# Designing a minibinder for an Acidianus DAC domain-containing protein

A phenylalanine on a strand, surrounded by valine, isoleucine and leucine side chains, marks the site on this target, a DAC domain-containing protein from Acidianus. A helix rich in lysine borders the patch. The binder has 79 residues and lays two helices across it.

Target sequence: MNLNPLIAIDVNSNIDYLTLFKFISSLKRKFKNIDIAFVIGDGSIIKVGKDEVFRISDSFSVIELMKNFKTIIDDERKKQKFNINNLLKLKKELHRSVMIIVSDKKINSSDEIIFTFDGKKIRLLKGN

Starting binder: MSLREQYERELDRIEATAAMAAIIVIEAAKQTGADPRDARRQLRELDRYFERRKRRLLRNYERALRGEPPRDGDRDRDR

Co-folded model of the target and the binder:
């Protein structure tokens, strides 16, 4: 059983980077390992090489990657409806008990344990 | 694996997940400067959510001990 949280970052979100940096840093201090995935506005997972998930050594690297990905995502994909299904599959494949989706978009409920964080408030998505 | 061992394993997972979830709520509140009253409300809601999950797990375990299938839907909603 893997108790490390999975954090999925919507790179198209307008979330204060300093707040996100502090949040991830605080979680890094509380959890030994944190895994990060990056998604675009429609919920598609960004791959770097073969990898969809990164074990990040520091929170600064997470913010820099988010900025870099944001600059290469076209505007059409920014406006699409967020589809959680790719992340649900990833959460299952990785056997993660908790996932946090960092996004300013409305995300509908699932039967999994998922939080959303929009830079101001954390919310538990309703499960069955 | 026995039914009891399966139940105990899943109960441990729920409790570990609840502990992780509480940490996440607390750290998010700290970093956003949230009103402590709002954070406490979220923690109570989280506690109720995981208590419902544990009750459902226990009921399904008890049904399994009686040879009954697990209950797919919960018609009795928790408040």
């Amino acid at each position: 059983m893997n108790l490390n949280p999975l954090i999925a970052i919507d790179v198209n979100s307008n979330i204060d980077y300093l707040t996100l940096f502090k949040f991830i840093s605080s979680l890094k201090r509380k959890f030994k390992n944190i895994d990060i995935a990056f998604v675009i506005g429609d919920g598609s997972i960004i791959k770097v090489g073969k990898d969809e998930v990164f074990r990040i050594s520091d929170s600064f690297s997470v913010i820099e990657l988010m900025k870099n990905f944001k600059t290469i995502i076209d505007d059409e994909r920014k406006k699409q409806k967020f589809n959680i299904n790719n992340l649900l599959k990833l959460k299952k494949e990785l056997h993660r008990s908790v996932m946090i989706i960092v996004s300013d978009k409305k995300i509908n409920s699932s039967d999994e344990i998922i939080f959303t964080f929009d830079g101001k408030k954390i919310r538990l998505l309703k499960g069955n | 694996m026995s039914l009891r061992e399966q139940y105990e394993r899943e109960l441990d997972r729920i409790e570990a997940t609840a502990a992780m979830a509480a940490i996440i709520v607390i750290e998010a509140a700290k970093q956003t400067g949230a009103d402590p009253r709002d954070a406490r409300r979220q923690l109570r809601e989280l506690d109720r959510y995981f208590e419902r999950r544990k009750r459902r797990l226990l009921r399904n375990y008890e049904r399994a001990l009686r040879g009954e299938p697990p209950r797919d839907g919960d018609r009795d909603r928790d408040r």

The phenylalanine is target F115. At the start, binder helix 1 covers it and runs along the target helix, while helix 2 reaches target I113, F115, I122 and L124. Nothing here is measured in a lab: the structures are computed, and each effect is judged by how a model rates the interface.

Each mutant is made from and compared with the incumbent, the best design so far. Residues belong to the binder unless marked as the target's.

1. What does Y49R do on helix 2, where the tyrosine lies against target I113 and L124? Prediction: Binding is improved, and the mutant becomes the incumbent. R49 still meets target L124 and hydrogen-bonds to the backbone of target L125, while Q42 and R53 gain bonds to the backbone of target L124 and D111, respectively. A long, flexible hydrogen-bond donor probably suits these loops better than a rigid ring.

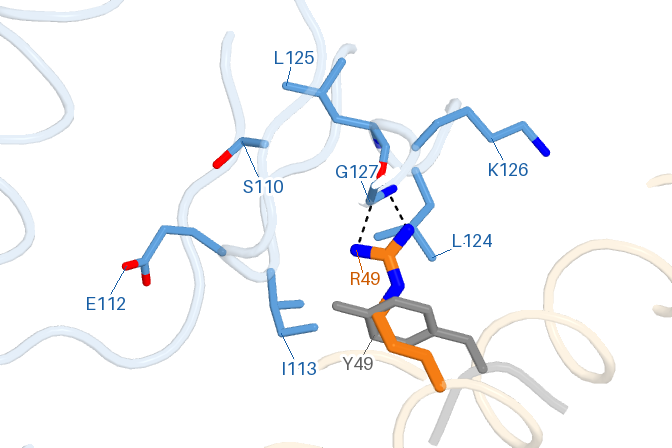
Y49R near target I113, L124 and L125, with the old side chain gray, the new one orange and target residues blue. These views use one predicted model apiece and draw its polar contacts as dashes; the discussion ignores those that don't recur across predictions.

2. A21 on helix 1 rests on target F115. How does A21V fare? Prediction: The mutant is expected to bind more weakly, so alanine stays. Valine adds contact with target V98, but Q42 loses its bond to the target L124 backbone. The branched side chain may shift how the binder sits, costing more than the added contact returns.

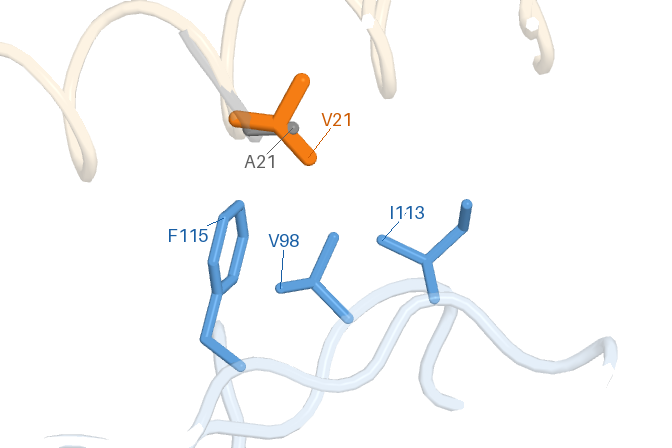
A21V beside target V98, I113 and F115.

3. I26 on helix 1 makes no lasting contact with the target. What follows from I26K? Prediction: Binding is essentially unchanged, and the incumbent stands. Lysine finds no steady partner either, which probably explains why a charge can replace a hydrophobic group here.

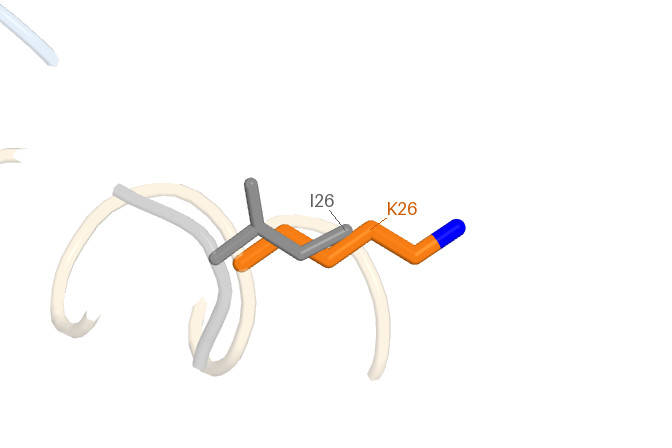
I26K, with no target residue near enough to draw.

4. E27 on helix 1 lies along target S26, L27 and K30, and F50 on helix 2 touches target I113. What happens with E27R and F50N together? Prediction: Computed affinity is much lower, and neither is kept. R27 hydrogen-bonds to target S26 but brings positive charge close to target R29 and K30. N50 has no steady contact, and A28 and L46 lose target F23 and F115, respectively. Repulsion and lost hydrophobic packing are both plausible causes, and this pair cannot separate them.

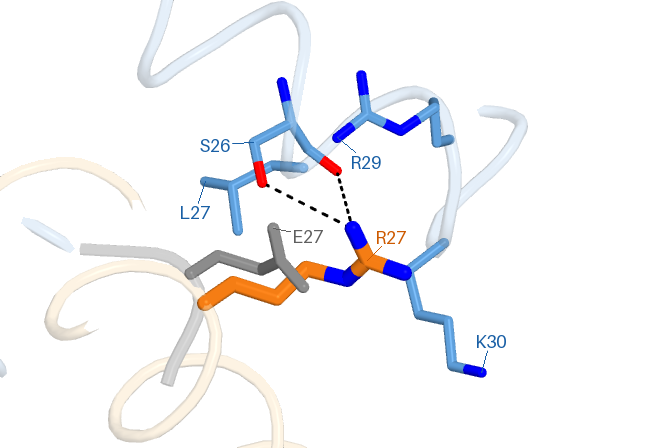
E27R among target S26, L27, R29 and K30.

5. What is the effect of A28E on helix 1, where alanine nestles against target F23 and I122? Prediction: The effect is negative, and A28 remains. Glutamate keeps only target I122, while the neighboring E27, Q31 and T32 each give up some packing. A larger, charged group probably fits poorly in this hydrophobic recess, where it would have to shed water.

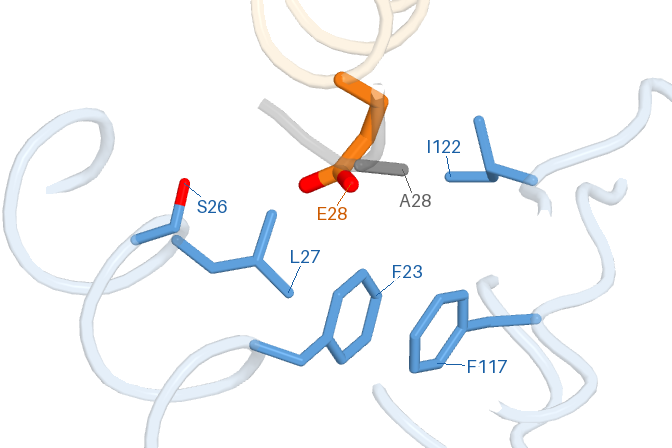
A28E with target F23, F117 and I122.

6. E45 on helix 2 only grazes target L124. Does reversing its charge with E45K matter? Prediction: The replacement strengthens modelled binding and joins the incumbent. Lysine touches target L124 just as lightly, and the only new bond is a distant one, from T32 to the backbone of target K120. The local contacts do not explain the gain.

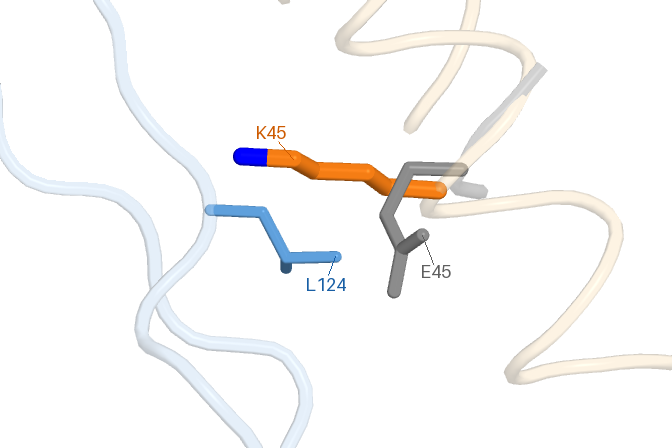
E45K next to target L124.

7. What does R37A do at a helix 2 position with no regular target partner? Prediction: Affinity stays about level, and R37 is retained. Alanine also stays clear of the target, suggesting that this side chain contributes little to the interface.

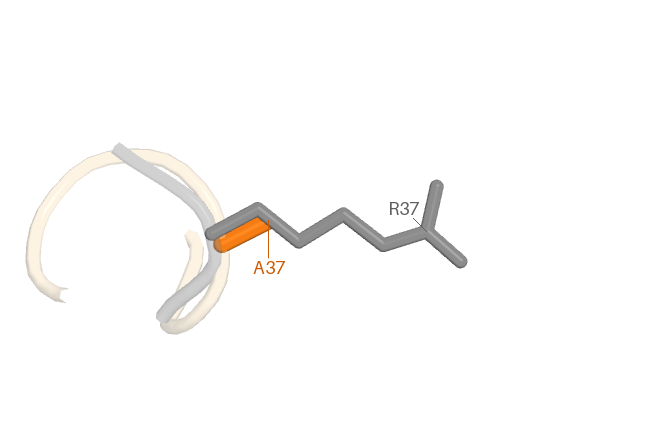
R37A, with no target residue within drawing range.

8. M20 on helix 1 spreads over target L3, N4, P5, F31 and V98, and A21 meets target F115. How do M20L and A21T fare together? Prediction: Binding is greatly reduced, and both are dropped. Leucine misses target N4 and P5, threonine adds target V98, and T17 loses its hydrogen bond to target S97. Threonine branches like valine, so crowding at position 21 may be recurring, although the share of each replacement is unknown.

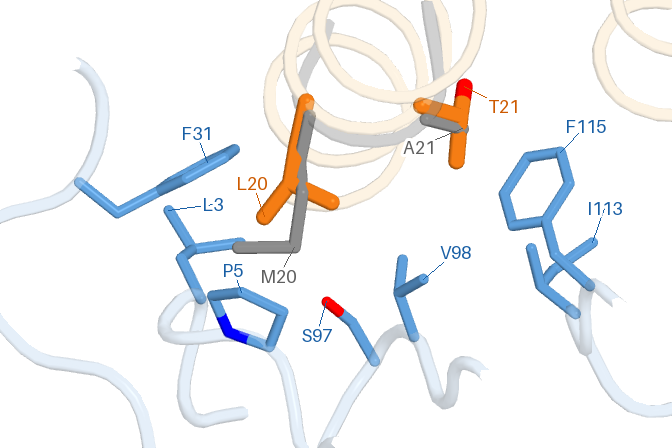
M20L and A21T facing target L3, P5, F31, V98 and F115.

9. On helix 2, Q42 touches target R123 and bonds to the target L124 backbone, while R53 touches target I113 and bonds to the target D111 backbone. What comes of Q42N with R53E? Prediction: The pair weakens modelled binding and is set aside. The shorter N42 bonds to the backbone of target I122 instead, E53 disengages, and R49 shifts from target L124 toward target D111 and I113. Glutamate cannot donate a hydrogen bond as arginine does, but either replacement could be disturbing this network.

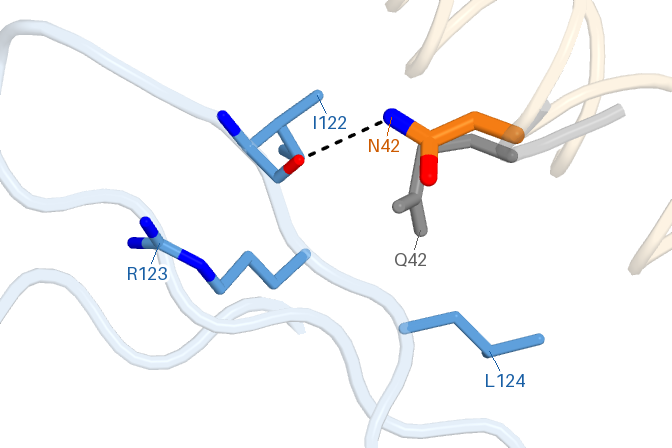
Q42N alongside target I122, R123 and L124.

10. On helix 1, A16 brushes target L3, and A28 now sits against target F23, F117 and I122. What if both grow, through A16M and A28L? Prediction: The mutant is expected to bind far more weakly, and both alanines stay. The model cannot place this binder reliably, so there are no new contacts to interpret. Overfilling the recess at position 28 is a reasonable guess, though a role for M16 is not excluded.

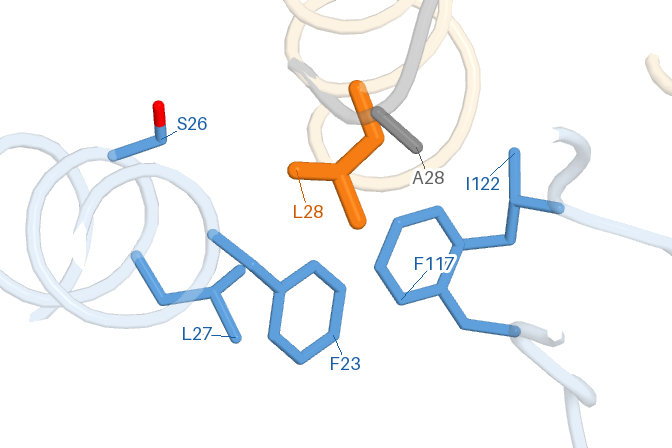
A28L with target F23, L27, F117 and I122.

11. A28 occupies that same recess, and R49 now touches target L124 and bonds to the backbone of target E112 and L125. What do A28M and R49K do? Prediction: The effect is strongly negative, and the incumbent stands. Methionine loses target F117, and contacts made by E27, Q31 and T32 fall away. Lysine rests on target I113 without arginine's backbone bonds. Excess bulk at 28 and the loss of arginine's forked hydrogen-bonding tip could both contribute.

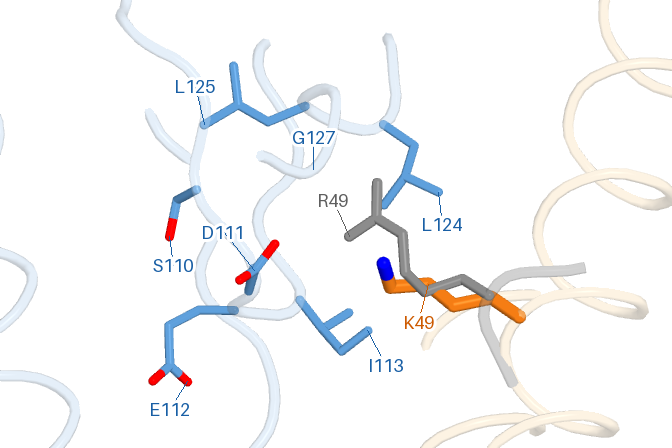
R49K near target E112, I113, L124 and L125.

12. What does M20F do where methionine spans target L3, N4, P5, F31 and V98? Prediction: Computed affinity is lower, so M20 remains. The ring reaches the same target residues, yet T17 loses its bond to target S97 and E27 parts from target S26. A bulky, rigid side chain may keep its own contacts by nudging the rest of the helix out of place.

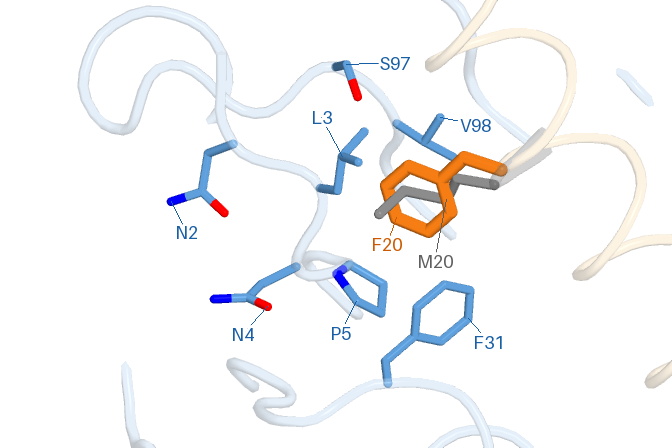
M20F among target L3, N4, P5, F31 and V98.

13. Neither A19 on helix 1 nor R40 on helix 2 touches the target consistently. What is the result of A19E with R40E? Prediction: The mutant is expected to bind more tightly, and both replacements are carried forward. Neither glutamate makes a steady contact, so direct interactions do not account for the result. Lowering the binder's positive charge may help near a lysine-rich site, but neither replacement can be credited alone.

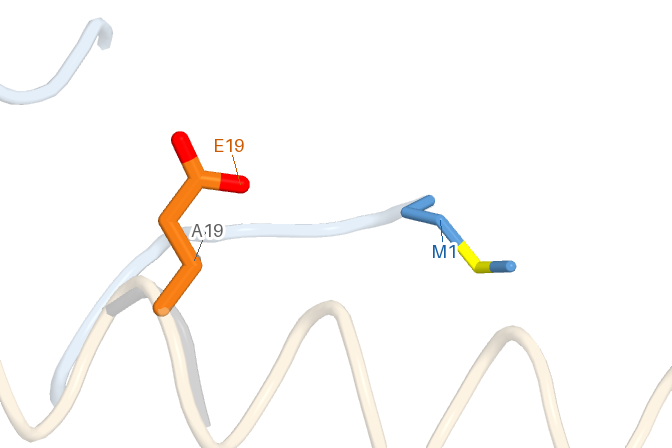
A19E with target M1.

14. M20 still reaches target L3, N4, P5, F31 and V98. How does M20P compare? Prediction: Binding is roughly unchanged, and the incumbent keeps methionine. Proline touches only target L3 and F31, and I24 picks up target I122. The salt bridge that E27 now makes with target K30 disappears, as does the bond from R53 to target D111. Proline usually strains a helix, and the contacts leave this tolerance unexplained.

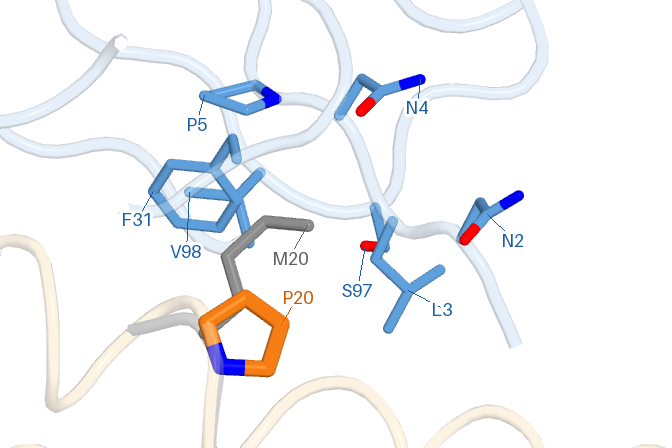
M20P near target L3, N4, P5, F31 and V98.

15. With M20 in the same patch and K45 skimming target L124, what do M20I and K45E do? Prediction: Affinity is sharply lower in the model, and neither is adopted. Isoleucine misses target N4 and P5, while E45 remains at the fringe. Q42 leaves target R123 and gains a bond to the target I122 backbone, and R49 gains one to the target S110 backbone. Undoing the favorable E45K probably costs something. Isoleucine's branched shape may add to that, but its shorter reach is a doubtful explanation, since proline misses those residues too.

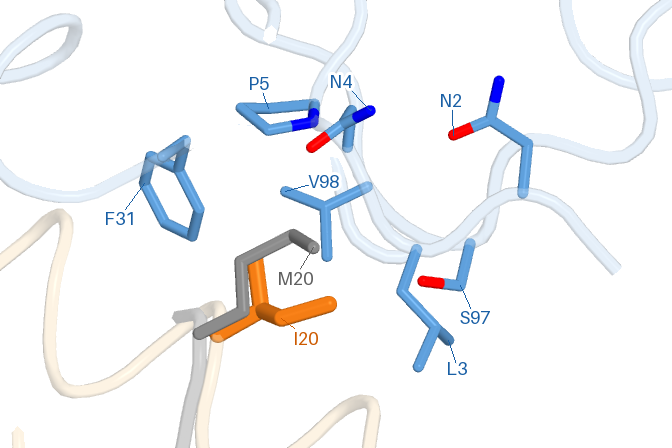
M20I beside target L3, N4, P5, F31 and V98.

16. On helix 1, A16 now contacts target M1, and T17 leans on target S97. What follows from A16R and T17I? Prediction: The effect is about neutral, and the incumbent is retained. Arginine only brushes target M1 and L3, isoleucine keeps target S97, and E27 loses its salt bridge to target K30. This end of the interface seems open enough to accept larger side chains, unless opposing effects cancel.

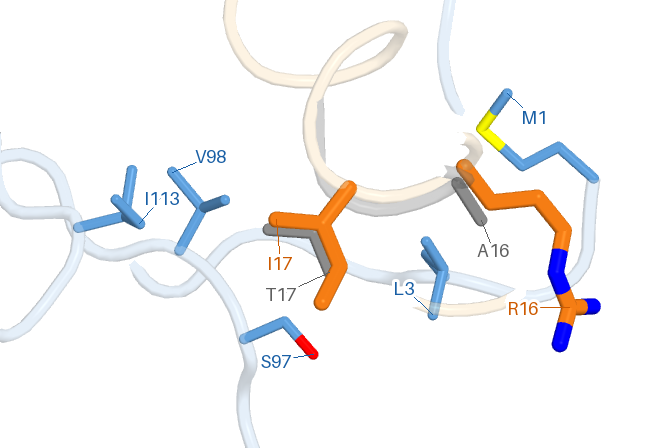
A16R and T17I with target M1, L3 and S97.

17. Q42 meets target R123 and the target L124 backbone, while L46, a turn along helix 2, covers target F115 and L124. How do Q42W and L46M fare? Prediction: They greatly weaken modelled binding and are discarded. M46 keeps leucine's partners, but W42 lies on target I122 without a backbone bond, and D38 loses a salt bridge with target K121. New contacts from T17 to target I113 and from R49 to target S110 do not compensate. Trading a polar amide for a large ring is the likelier cause, though it is not tested alone.

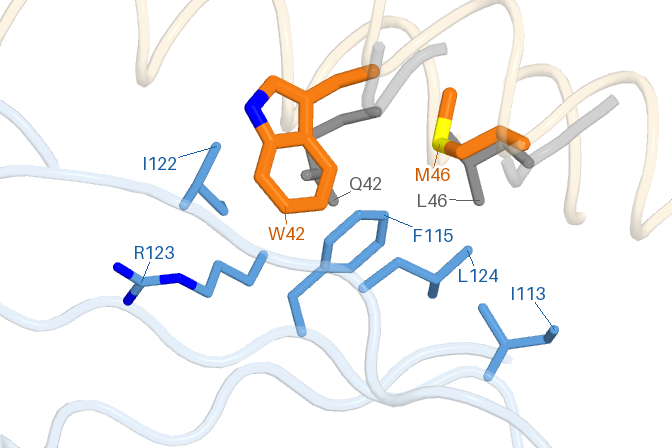
Q42W and L46M facing target F115, I122, R123 and L124.

18. R13 on helix 1 just reaches target M1, while E27 lies against target S26 and L27 and pairs with target K30. What happens with R13M and E27A? Prediction: Binding is much reduced, so both original residues stay. M13 settles against target M1, but A27 hardly reaches the target helix and cannot form the salt bridge. Losing glutamate's charge and reach is the probable cause, with the caveat that position 13 changes too.

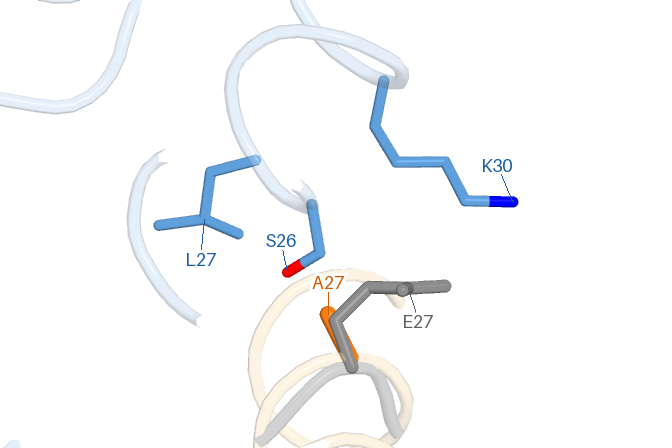
E27A opposite target S26, L27 and K30.

19. R49 touches target L124 and bonds to the backbone of target E112 and L125. What does restoring tyrosine with R49Y do in the present incumbent? Prediction: The mutant is expected to bind much more weakly, and arginine stays. Tyrosine contacts target I113 and the target D111 backbone, while R53 loses both of those partners and D38 loses its salt bridge to target K121. This single replacement suggests that R49 both supplies its own bonds and leaves room for R53.

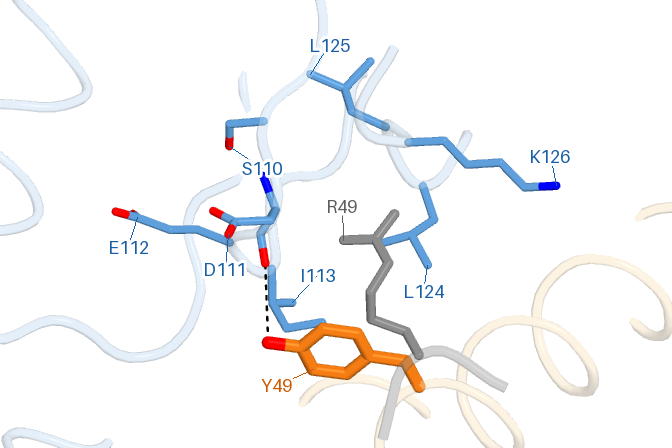
R49Y among target D111, E112, I113, L124 and L125.

The best design overall is mutant 13, which carries A19E, R40E, E45K and Y49R. It is predicted to bind far more tightly than the starting binder, and its interface is modelled with confidence.

Final binder: MSLREQYERELDRIEATAEMAAIIVIEAAKQTGADPRDAERQLRKLDRRFERRKRRLLRNYERALRGEPPRDGDRDRDR

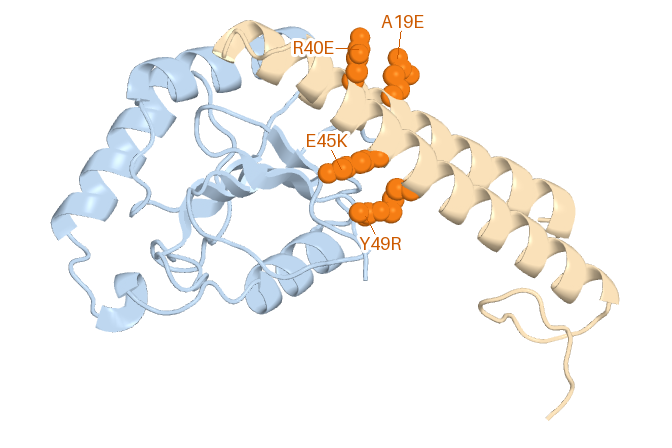
The whole final complex, with the target pale blue, the binder pale orange and side chains that differ from the start as orange spheres.

For this target, the predictions favor a close-fitting hydrophobic face on helix 1. A21 and V25 cover target F115, and I24 also reaches target F31, V98 and I100, although positions 24 and 25 are never varied. Alanine is preferred at 21 and 28, where every mutant with a larger residue has lower predicted affinity. Position 20 suits methionine and tolerates proline. Phenylalanine there is disfavored, and leucine and isoleucine appear only in unfavorable pairs.

Around that core, the predictions favor polar side chains that match their surroundings: glutamate at 27 beside target K30, and glutamine at 42 with arginines at 49 and 53 to hydrogen-bond to the target's loop backbones. L46 and F50 supply hydrophobic packing between them. The evidence is firmest for R49, since the others change only in pairs. Outside the main contacts, lysine at 45 and the paired glutamates at 19 and 40 improve predicted binding. The changes to avoid are bulk at 21 or 28, positive charge facing target R29 and K30, and replacements that break up the backbone bonds made by helix 2.